# Side-chain edits in a minibinder against Alistipes cytosine deaminase

The target was cytosine deaminase from Alistipes.

Target sequence: MSFSVPHRRIASNLFWSPAGIVRHPLVEIDSRGRVLSVVSCPDPDRLPFVEFRSGLFVPDFPVGFRAAFAALPADTPLSESLPAVITPGRGIPVLISGLDYAVLRLLPSARIEKV

Starting binder sequence: NKKILSEKELKIVKKLSKFIEKKIEKMSIEELKAFKEIFEKMLASGMKSYRIHELKDKVIMKLERKKAEEKAQ

Predicted starting complex, target first:
Amino acid sequence: MSFSVPHRRIASNLFWSPAGIVRHPLVEIDSRGRVLSVVSCPDPDRLPFVEFRSGLFVPDFPVGFRAAFAALPADTPLSESLPAVITPGRGIPVLISGLDYAVLRLLPSARIEKV
Amino acid sequence: NKKILSEKELKIVKKLSKFIEKKIEKMSIEELKAFKEIFEKMLASGMKSYRIHELKDKVIMKLERKKAEEKAQ
């Protein structure tokens, strides 16, 4: 089935990929949550139609994301723990907030949300 | 979602950013809580800004670190 589907533009703090972290990401996703593009955009306040969501954007997090998030080791940087958790092509987009962004460690206030 | 900040609003955000970045290391827990609330109110009032979200995140991170330091002492 083929329809024209609206997509979203999301600015957040970091974007996780196997190739590295994109800082100040502007992420375009389709209605199913698949990433159409990601670029670094340090000043998105001049752009219309952008959602501002805090956190680290993770494009393929497990569907049972609350349980997977609770199982992440609190003292391990996400750069080390996320590769074992990511399900390429089979996951969902999430935002993990409450991070120390310099070292990617969870703070006590850390939370996860579906995009 | 459609609103772009005015030039006046952008100047305010830039001044806040400079102030926070200059002072944050010396701010008390009470000052950090106060700025967290200010930024939350700005966002709730419709001042949708990536920079304000970023400043809020910095204040929350510093607040959490200071609370942890107090607990450890």

All structures were computed, and whether an edit strengthened, weakened or maintained binding was predicted rather than measured.

## The N-terminal loop and helix 3

The first mutant changed lysine 2 to threonine in the binder's N-terminal loop. In silico it performed about as well as the starting design, which remained the parent. Neither sequence could be placed on the target with confidence, so there were no contacts to compare.

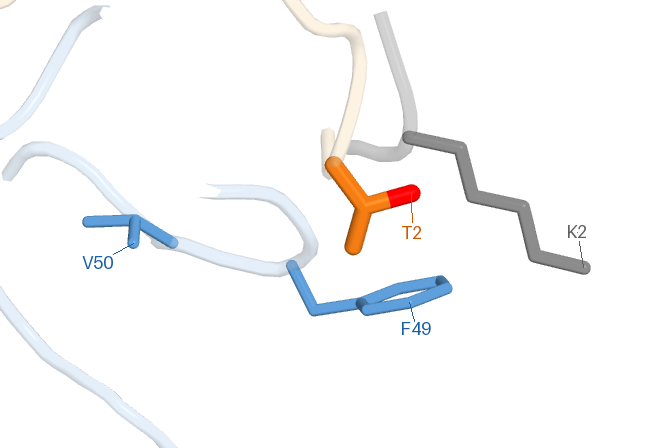
Binder lysine 2 to threonine near target Phe49 and Val50, with the old side chain in gray, the new one in orange and target residues in blue. In every panel, a dashed line is a polar contact in that particular model; a bond that most other predictions lack is treated as absent in the text.

Changing glutamate 54 to methionine, in helix 3, gave a mutant that outperformed the parent in silico and took its place. The binder now adopted a defined pose, in which Met54 lightly brushed target Asn13 and His24. So faint a contact hardly explained the gain. Burying a carboxylate costs it its surrounding water, and a neutral side chain may have let the helix approach the target more easily.

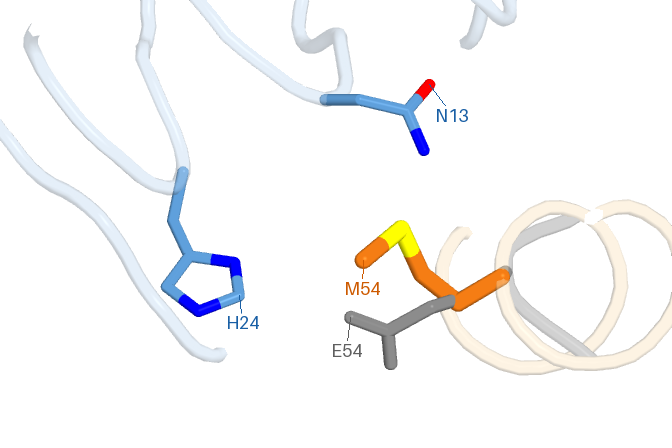
Binder glutamate 54 to methionine, with target Asn13 and His24.

The edit of aspartate 57 to asparagine, one turn along helix 3, underperformed the parent by a wide margin in silico and was discarded. Asp57 had formed hydrogen bonds to target Asn13 and Ser54 and rested against Tyr101, whereas the mutant had no reliable pose. Asparagine is nearly the same shape but lacks the charge and replaces an accepting oxygen with a donor group. The site therefore appeared to need the carboxylate itself.

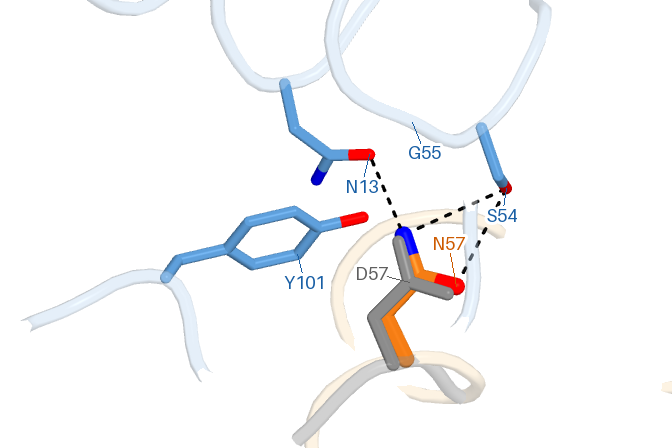
Binder aspartate 57 to asparagine, with target Asn13, Ser54, Gly55 and Tyr101.

With methionine 61 to glycine, also in helix 3, predicted performance was essentially unchanged, and the parent was kept. Met61 had lain against target Asp100 and Leu107, while glycine only grazed Leu107. Since an entire side chain could be removed at little cost, its packing probably contributed little.

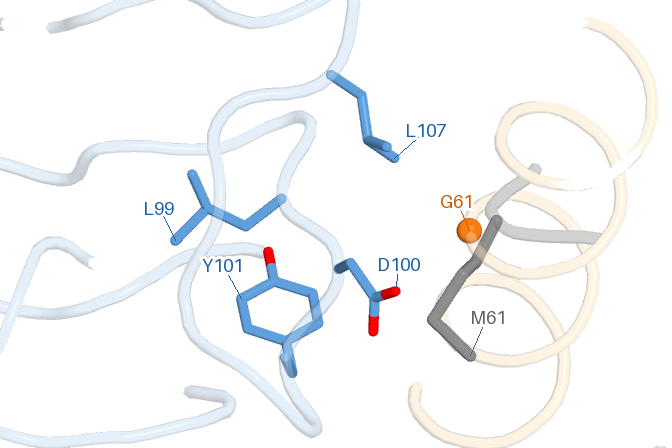
Binder methionine 61 to glycine, with target Leu99, Asp100, Tyr101 and Leu107.

A mutant carrying tyrosine 50 to phenylalanine, near the start of helix 3, underperformed in silico and was set aside. The Tyr50 ring had nestled among target Ala11, Ser12, Pro44 and Phe52, with hydrogen bonds to His24 and the Ser12 backbone. Phenylalanine preserved that packing, along with a hydrogen bond from its own backbone to target Asp45, but merely lay against His24 and Ser12. Because the two amino acids differ only by a hydroxyl, the hydrogen bonds of that group were the likely source of tyrosine's advantage.

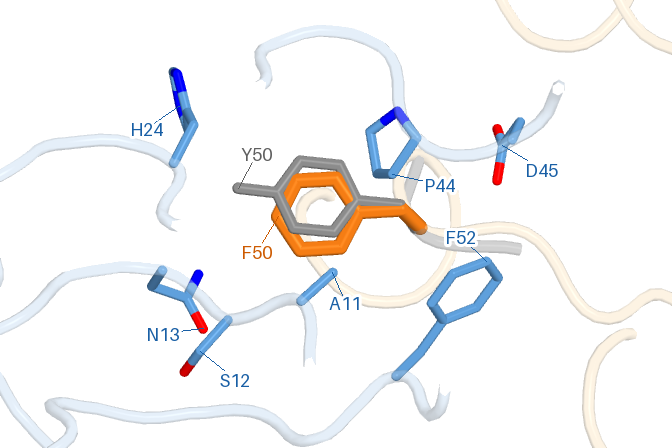
Binder tyrosine 50 to phenylalanine, with target Ala11, Ser12, His24, Pro44, Asp45 and Phe52.

The next mutant combined glutamate 7 to glutamine in helix 1 with tyrosine 50 to isoleucine and aspartate 57 to lysine. It severely underperformed the parent in silico, and none of the edits was retained. No dependable pose remained. The edits had removed the charge that paired Glu7 with target Arg46, taken the ring and hydroxyl from position 50, and reversed the charge at position 57. Each was a plausible liability, but their effects could not be separated.

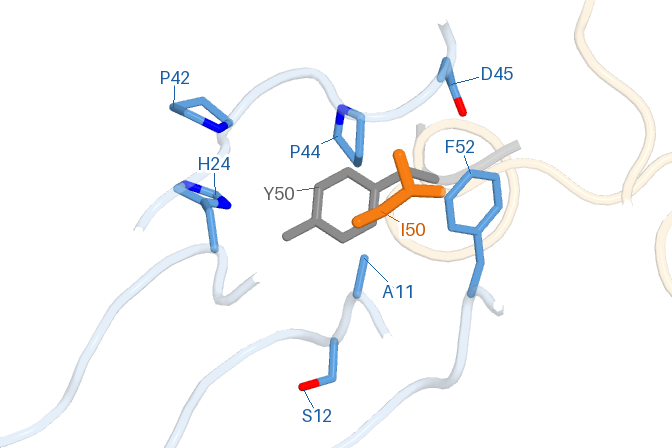
Binder tyrosine 50 to isoleucine, laid onto the parent's pose, with target Ala11, Ser12, His24, Pro44, Asp45 and Phe52.

Aspartate 57 to alanine, tested alone, underperformed in silico and was not adopted. A methyl group could not make the hydrogen bonds to target Asn13 and Ser54, and the pose again became uncertain. This supported a need for the carboxylate, although the contacts did not explain why alanine cost less than asparagine had.

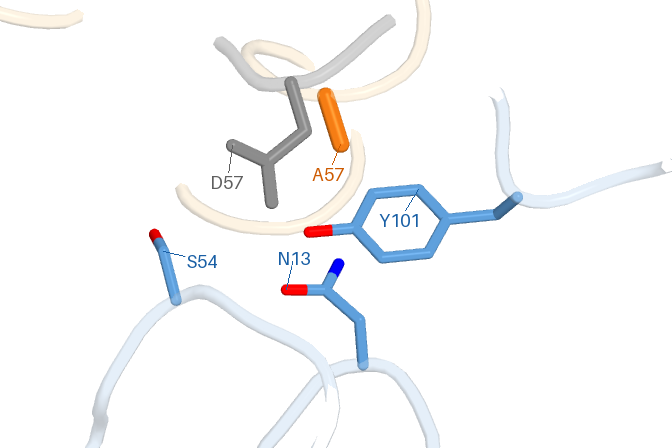
Binder aspartate 57 to alanine, with target Asn13, Ser54 and Tyr101.

## Helix 1 and the target loop around Asp45

In helix 1, the edit of leucine 10 to tyrosine outperformed the parent in silico and was carried forward. Leu10 had packed against target Asp45 and Arg46. Tyrosine kept these contacts and also reached Asp43, lying against it and forming a hydrogen bond. A ring tipped with a hydroxyl probably suited this charged loop better than a purely aliphatic side chain. Nearby, binder Leu5 gained a backbone hydrogen bond to target Arg46, while Glu7 lost its salt bridge to the same residue.

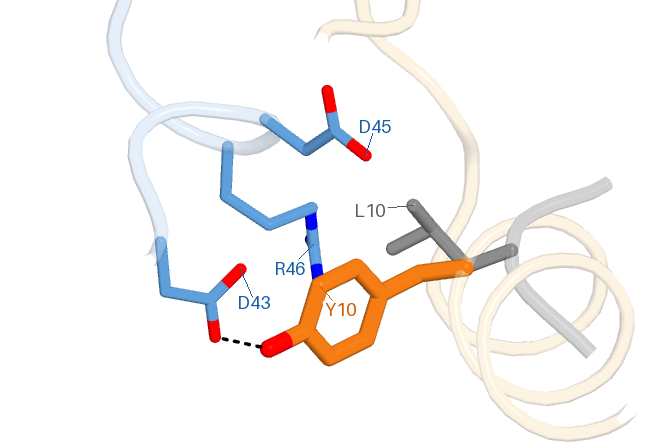
Binder leucine 10 to tyrosine, with target Asp43, Asp45 and Arg46.

Tyrosine 10 to serine, tyrosine 50 to phenylalanine and arginine 65 to lysine were then made together. The mutant greatly underperformed in silico, so the parent stood. Its position on the target could no longer be established. Serine was presumably too short to reach target Asp43, phenylalanine lacked the Tyr50 hydroxyl, and lysine might not have reproduced the salt bridge from Arg65 in helix 3 to target Asp100. Only the edit at position 50 had been tested alone, so the loss could not be apportioned.

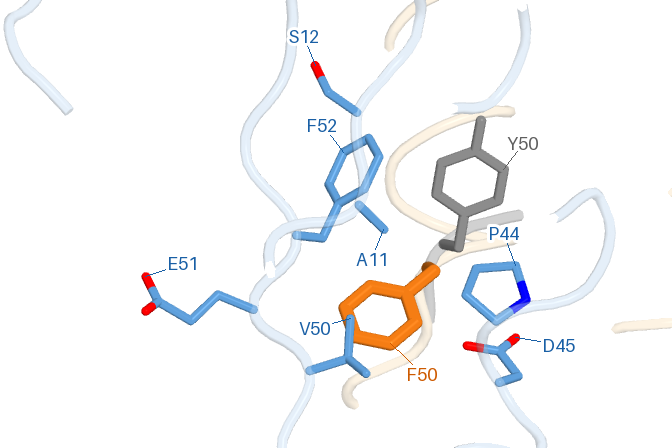
Binder tyrosine 50 to phenylalanine, with target Ala11, Ser12, Pro44, Asp45 and Phe52.

Lysine 2 to glutamate yielded a mutant that outperformed the parent in silico and succeeded it. Neither side chain made a persistent contact with the target. Elsewhere, the salt bridge from binder Glu7 to target Arg46 returned, while binder Ile4 lost its packing on target Pro48 and binder Ser49 lost its hydrogen bond to target Asp45. These mixed changes offered no clear explanation, although reversing a charge in a lysine-rich terminus could have acted indirectly.

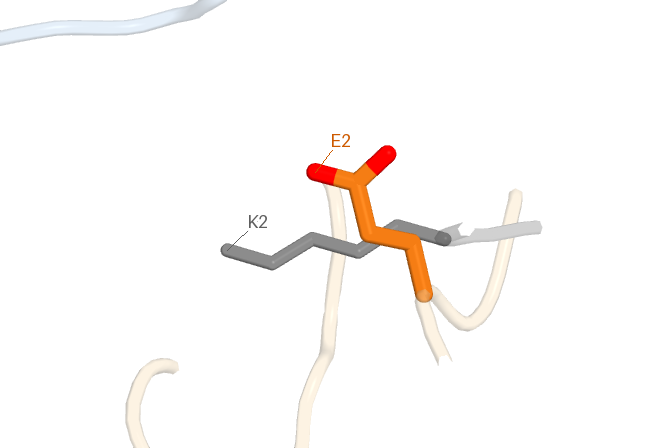
Binder lysine 2 to glutamate, with no target residue close enough to be drawn.

## The binder helices and the target surface from Phe52 to Leu107

Toward the end of helix 3, alanine 68 to isoleucine roughly matched the parent in silico and was not taken up. Alanine had made no lasting contact, and the larger isoleucine only skimmed target Leu107. Binder Glu64 gained a hydrogen bond to target Ser109, while Asp57 lost its packing on target Tyr101. Position 68 seemed too peripheral for the added bulk to matter.

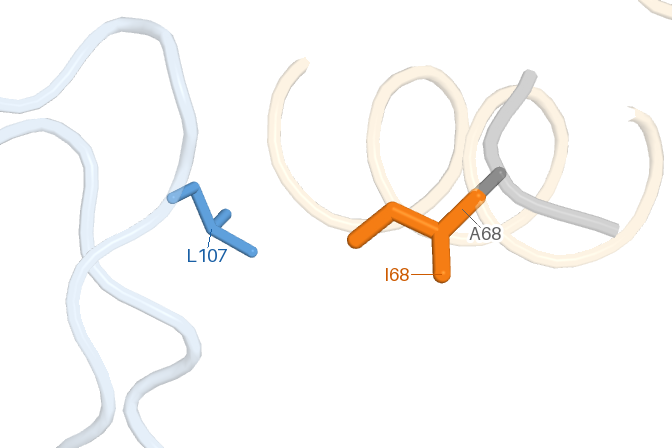
Binder alanine 68 to isoleucine, with target Leu107.

Another mutant joined glutamate 25 to lysine in helix 1 with histidine 53 to isoleucine and methionine 61 to valine in helix 3. It outperformed the parent in silico, and all three edits were kept. Position 25 stayed clear of the target, and Val61 packed on target Asp100 as methionine had. Ile53 retained histidine's contact with target Phe52 and added one with Ser54, a reasonable fit for a nonpolar side chain beside an aromatic ring.

Elsewhere, binder Glu2 came to rest on target Phe49 and binder Leu5 on target Asp45, and binder Ser49 recovered its hydrogen bond to Asp45. The gain could not be assigned to any single edit.

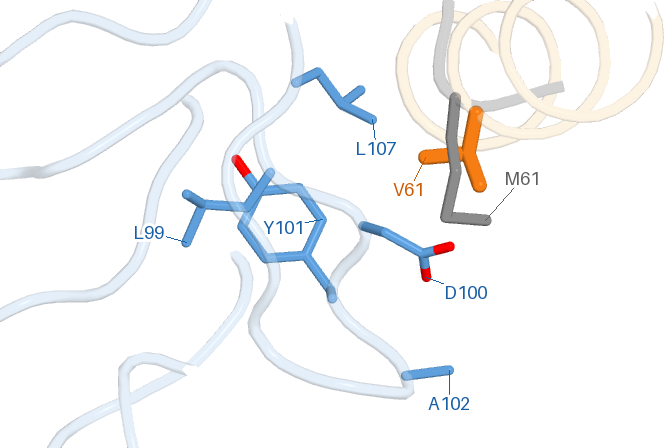
Binder methionine 61 to valine, with target Leu99, Asp100, Tyr101, Ala102 and Leu107.

## Polar contacts along the interface

Shortening glutamate 7 to aspartate made no appreciable difference in silico, and the parent was unchanged. In this parent Glu7 made only glancing contact with target Arg46, whereas Asp7 formed a salt bridge. Ion pairs exposed to water often yield little net energy, which may explain why this one brought no evident benefit.

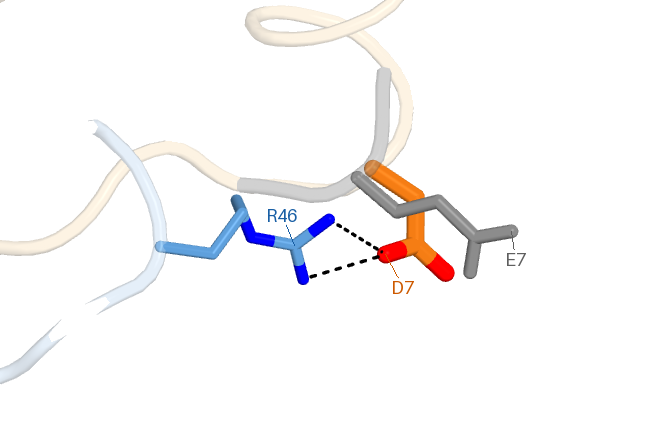
Binder glutamate 7 to aspartate, with target Arg46.

A mutant with tyrosine 50 to phenylalanine, isoleucine 53 to histidine and valine 61 to glutamine heavily underperformed in silico and was dropped. Phe50 again packed in place without the hydrogen bonds to target Ser12 and His24, and His53 touched target Phe52 but not Ser54. Binder Met54 shifted from target Asn13 to His24, and the Leu5 backbone let go of target Arg46.

Gln61 stayed against target Asp100 and added a hydrogen bond to the Tyr101 backbone, while binder Glu64 gained one to target Ser109. These additions evidently did not compensate. The missing hydroxyl probably contributed to the loss, but the shares of the other edits were unknown.

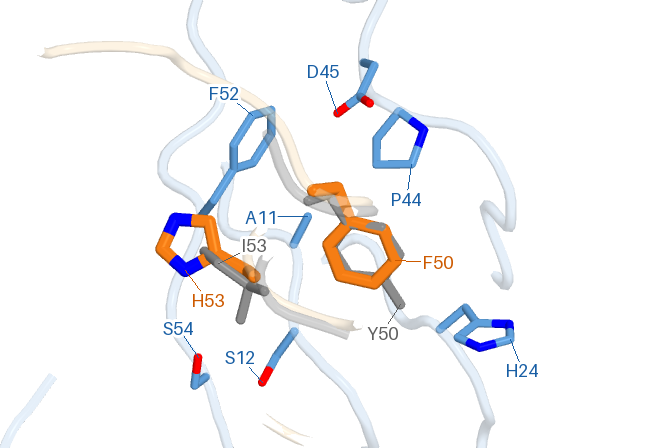
Binder tyrosine 50 to phenylalanine and isoleucine 53 to histidine, with target Ser12, His24, Pro44, Phe52 and Ser54.

When glutamate 2 to leucine, tyrosine 10 to histidine and aspartate 57 to asparagine were combined, the mutant markedly underperformed in silico and was rejected. It had no trustworthy pose. In the parent, Glu2 had packed on target Phe49 and hydrogen-bonded to its backbone, Tyr10 had engaged target Asp43, and Asp57 had bonded to target Asn13 and Ser54. Asn57 alone had earlier been enough to unsettle the pose, so this result said little about the other two edits.

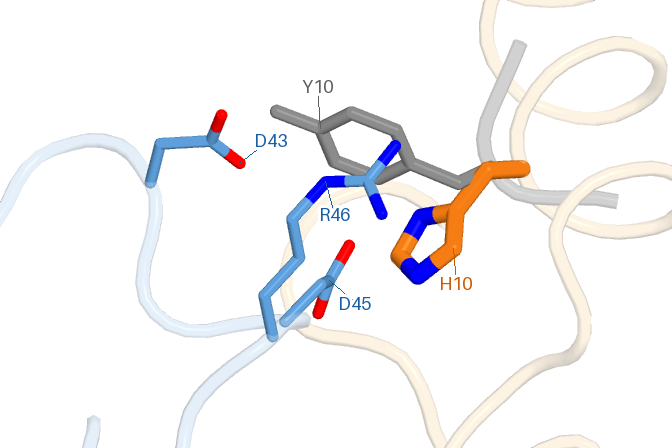
Binder tyrosine 10 to histidine, with target Asp43, Asp45 and Arg46.

The edit of arginine 65 to isoleucine underperformed by a large margin in silico, leaving the parent in place. The salt bridge to target Asp100 gave way to faint contacts with Asp100 and Leu107. Binder Val61 moved from target Asp100 to Leu107, and binder Asp57 exchanged its hydrogen bonds with target Asn13 and Ser54 for one with Tyr101. The Arg65 ion pair thus appeared to hold helix 3 in register, supporting contacts two turns away.

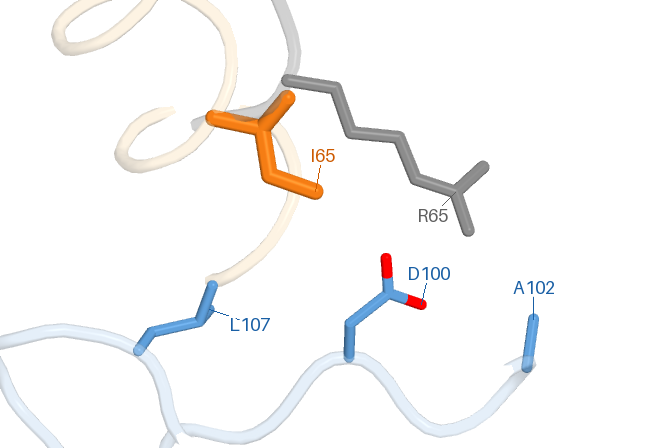
Binder arginine 65 to isoleucine, with target Asp100, Ala102 and Leu107.

## The interface as a whole

The best design differed from the start at Glu2, Tyr10, Lys25, Ile53, Met54 and Val61. It far outperformed the starting binder in silico, and its interface was predicted with confidence.

Final binder sequence: NEKILSEKEYKIVKKLSKFIEKKIKKMSIEELKAFKEIFEKMLASGMKSYRIIMLKDKVIVKLERKKAEEKAQ

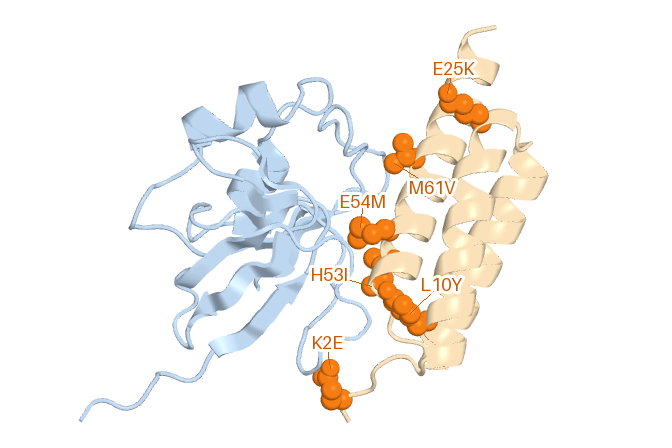
The final complex, with the target in pale blue, the binder in pale orange and side chains that differ from the start as orange spheres.

The predictions favored a binder anchored through helix 3. Position 50 called for tyrosine, with its ring against target Pro44 and Phe52 and its hydroxyl toward Ser12 and His24. Position 57 called for aspartate facing target Asn13 and Ser54, and position 65 for arginine opposite target Asp100. Methionine was preferred to glutamate at position 54. Isoleucine at 53 and valine at 61 were compatible with this surface, though neither was tested alone.

Along the target loop from Asp43 to Phe49, the models favored tyrosine over leucine at binder position 10 and, for less clear reasons, glutamate over lysine at position 2. Binder Ile4, Leu5, Ser49 and Arg51 also engaged this loop, the last through a salt bridge to Asp43, but were never varied.

Single edits at binder positions 7, 61 and 68 had little predicted effect. The changes to avoid were removing the Tyr50 hydroxyl, neutralizing Asp57 and replacing Arg65 with a nonpolar residue, each of which was predicted to weaken binding.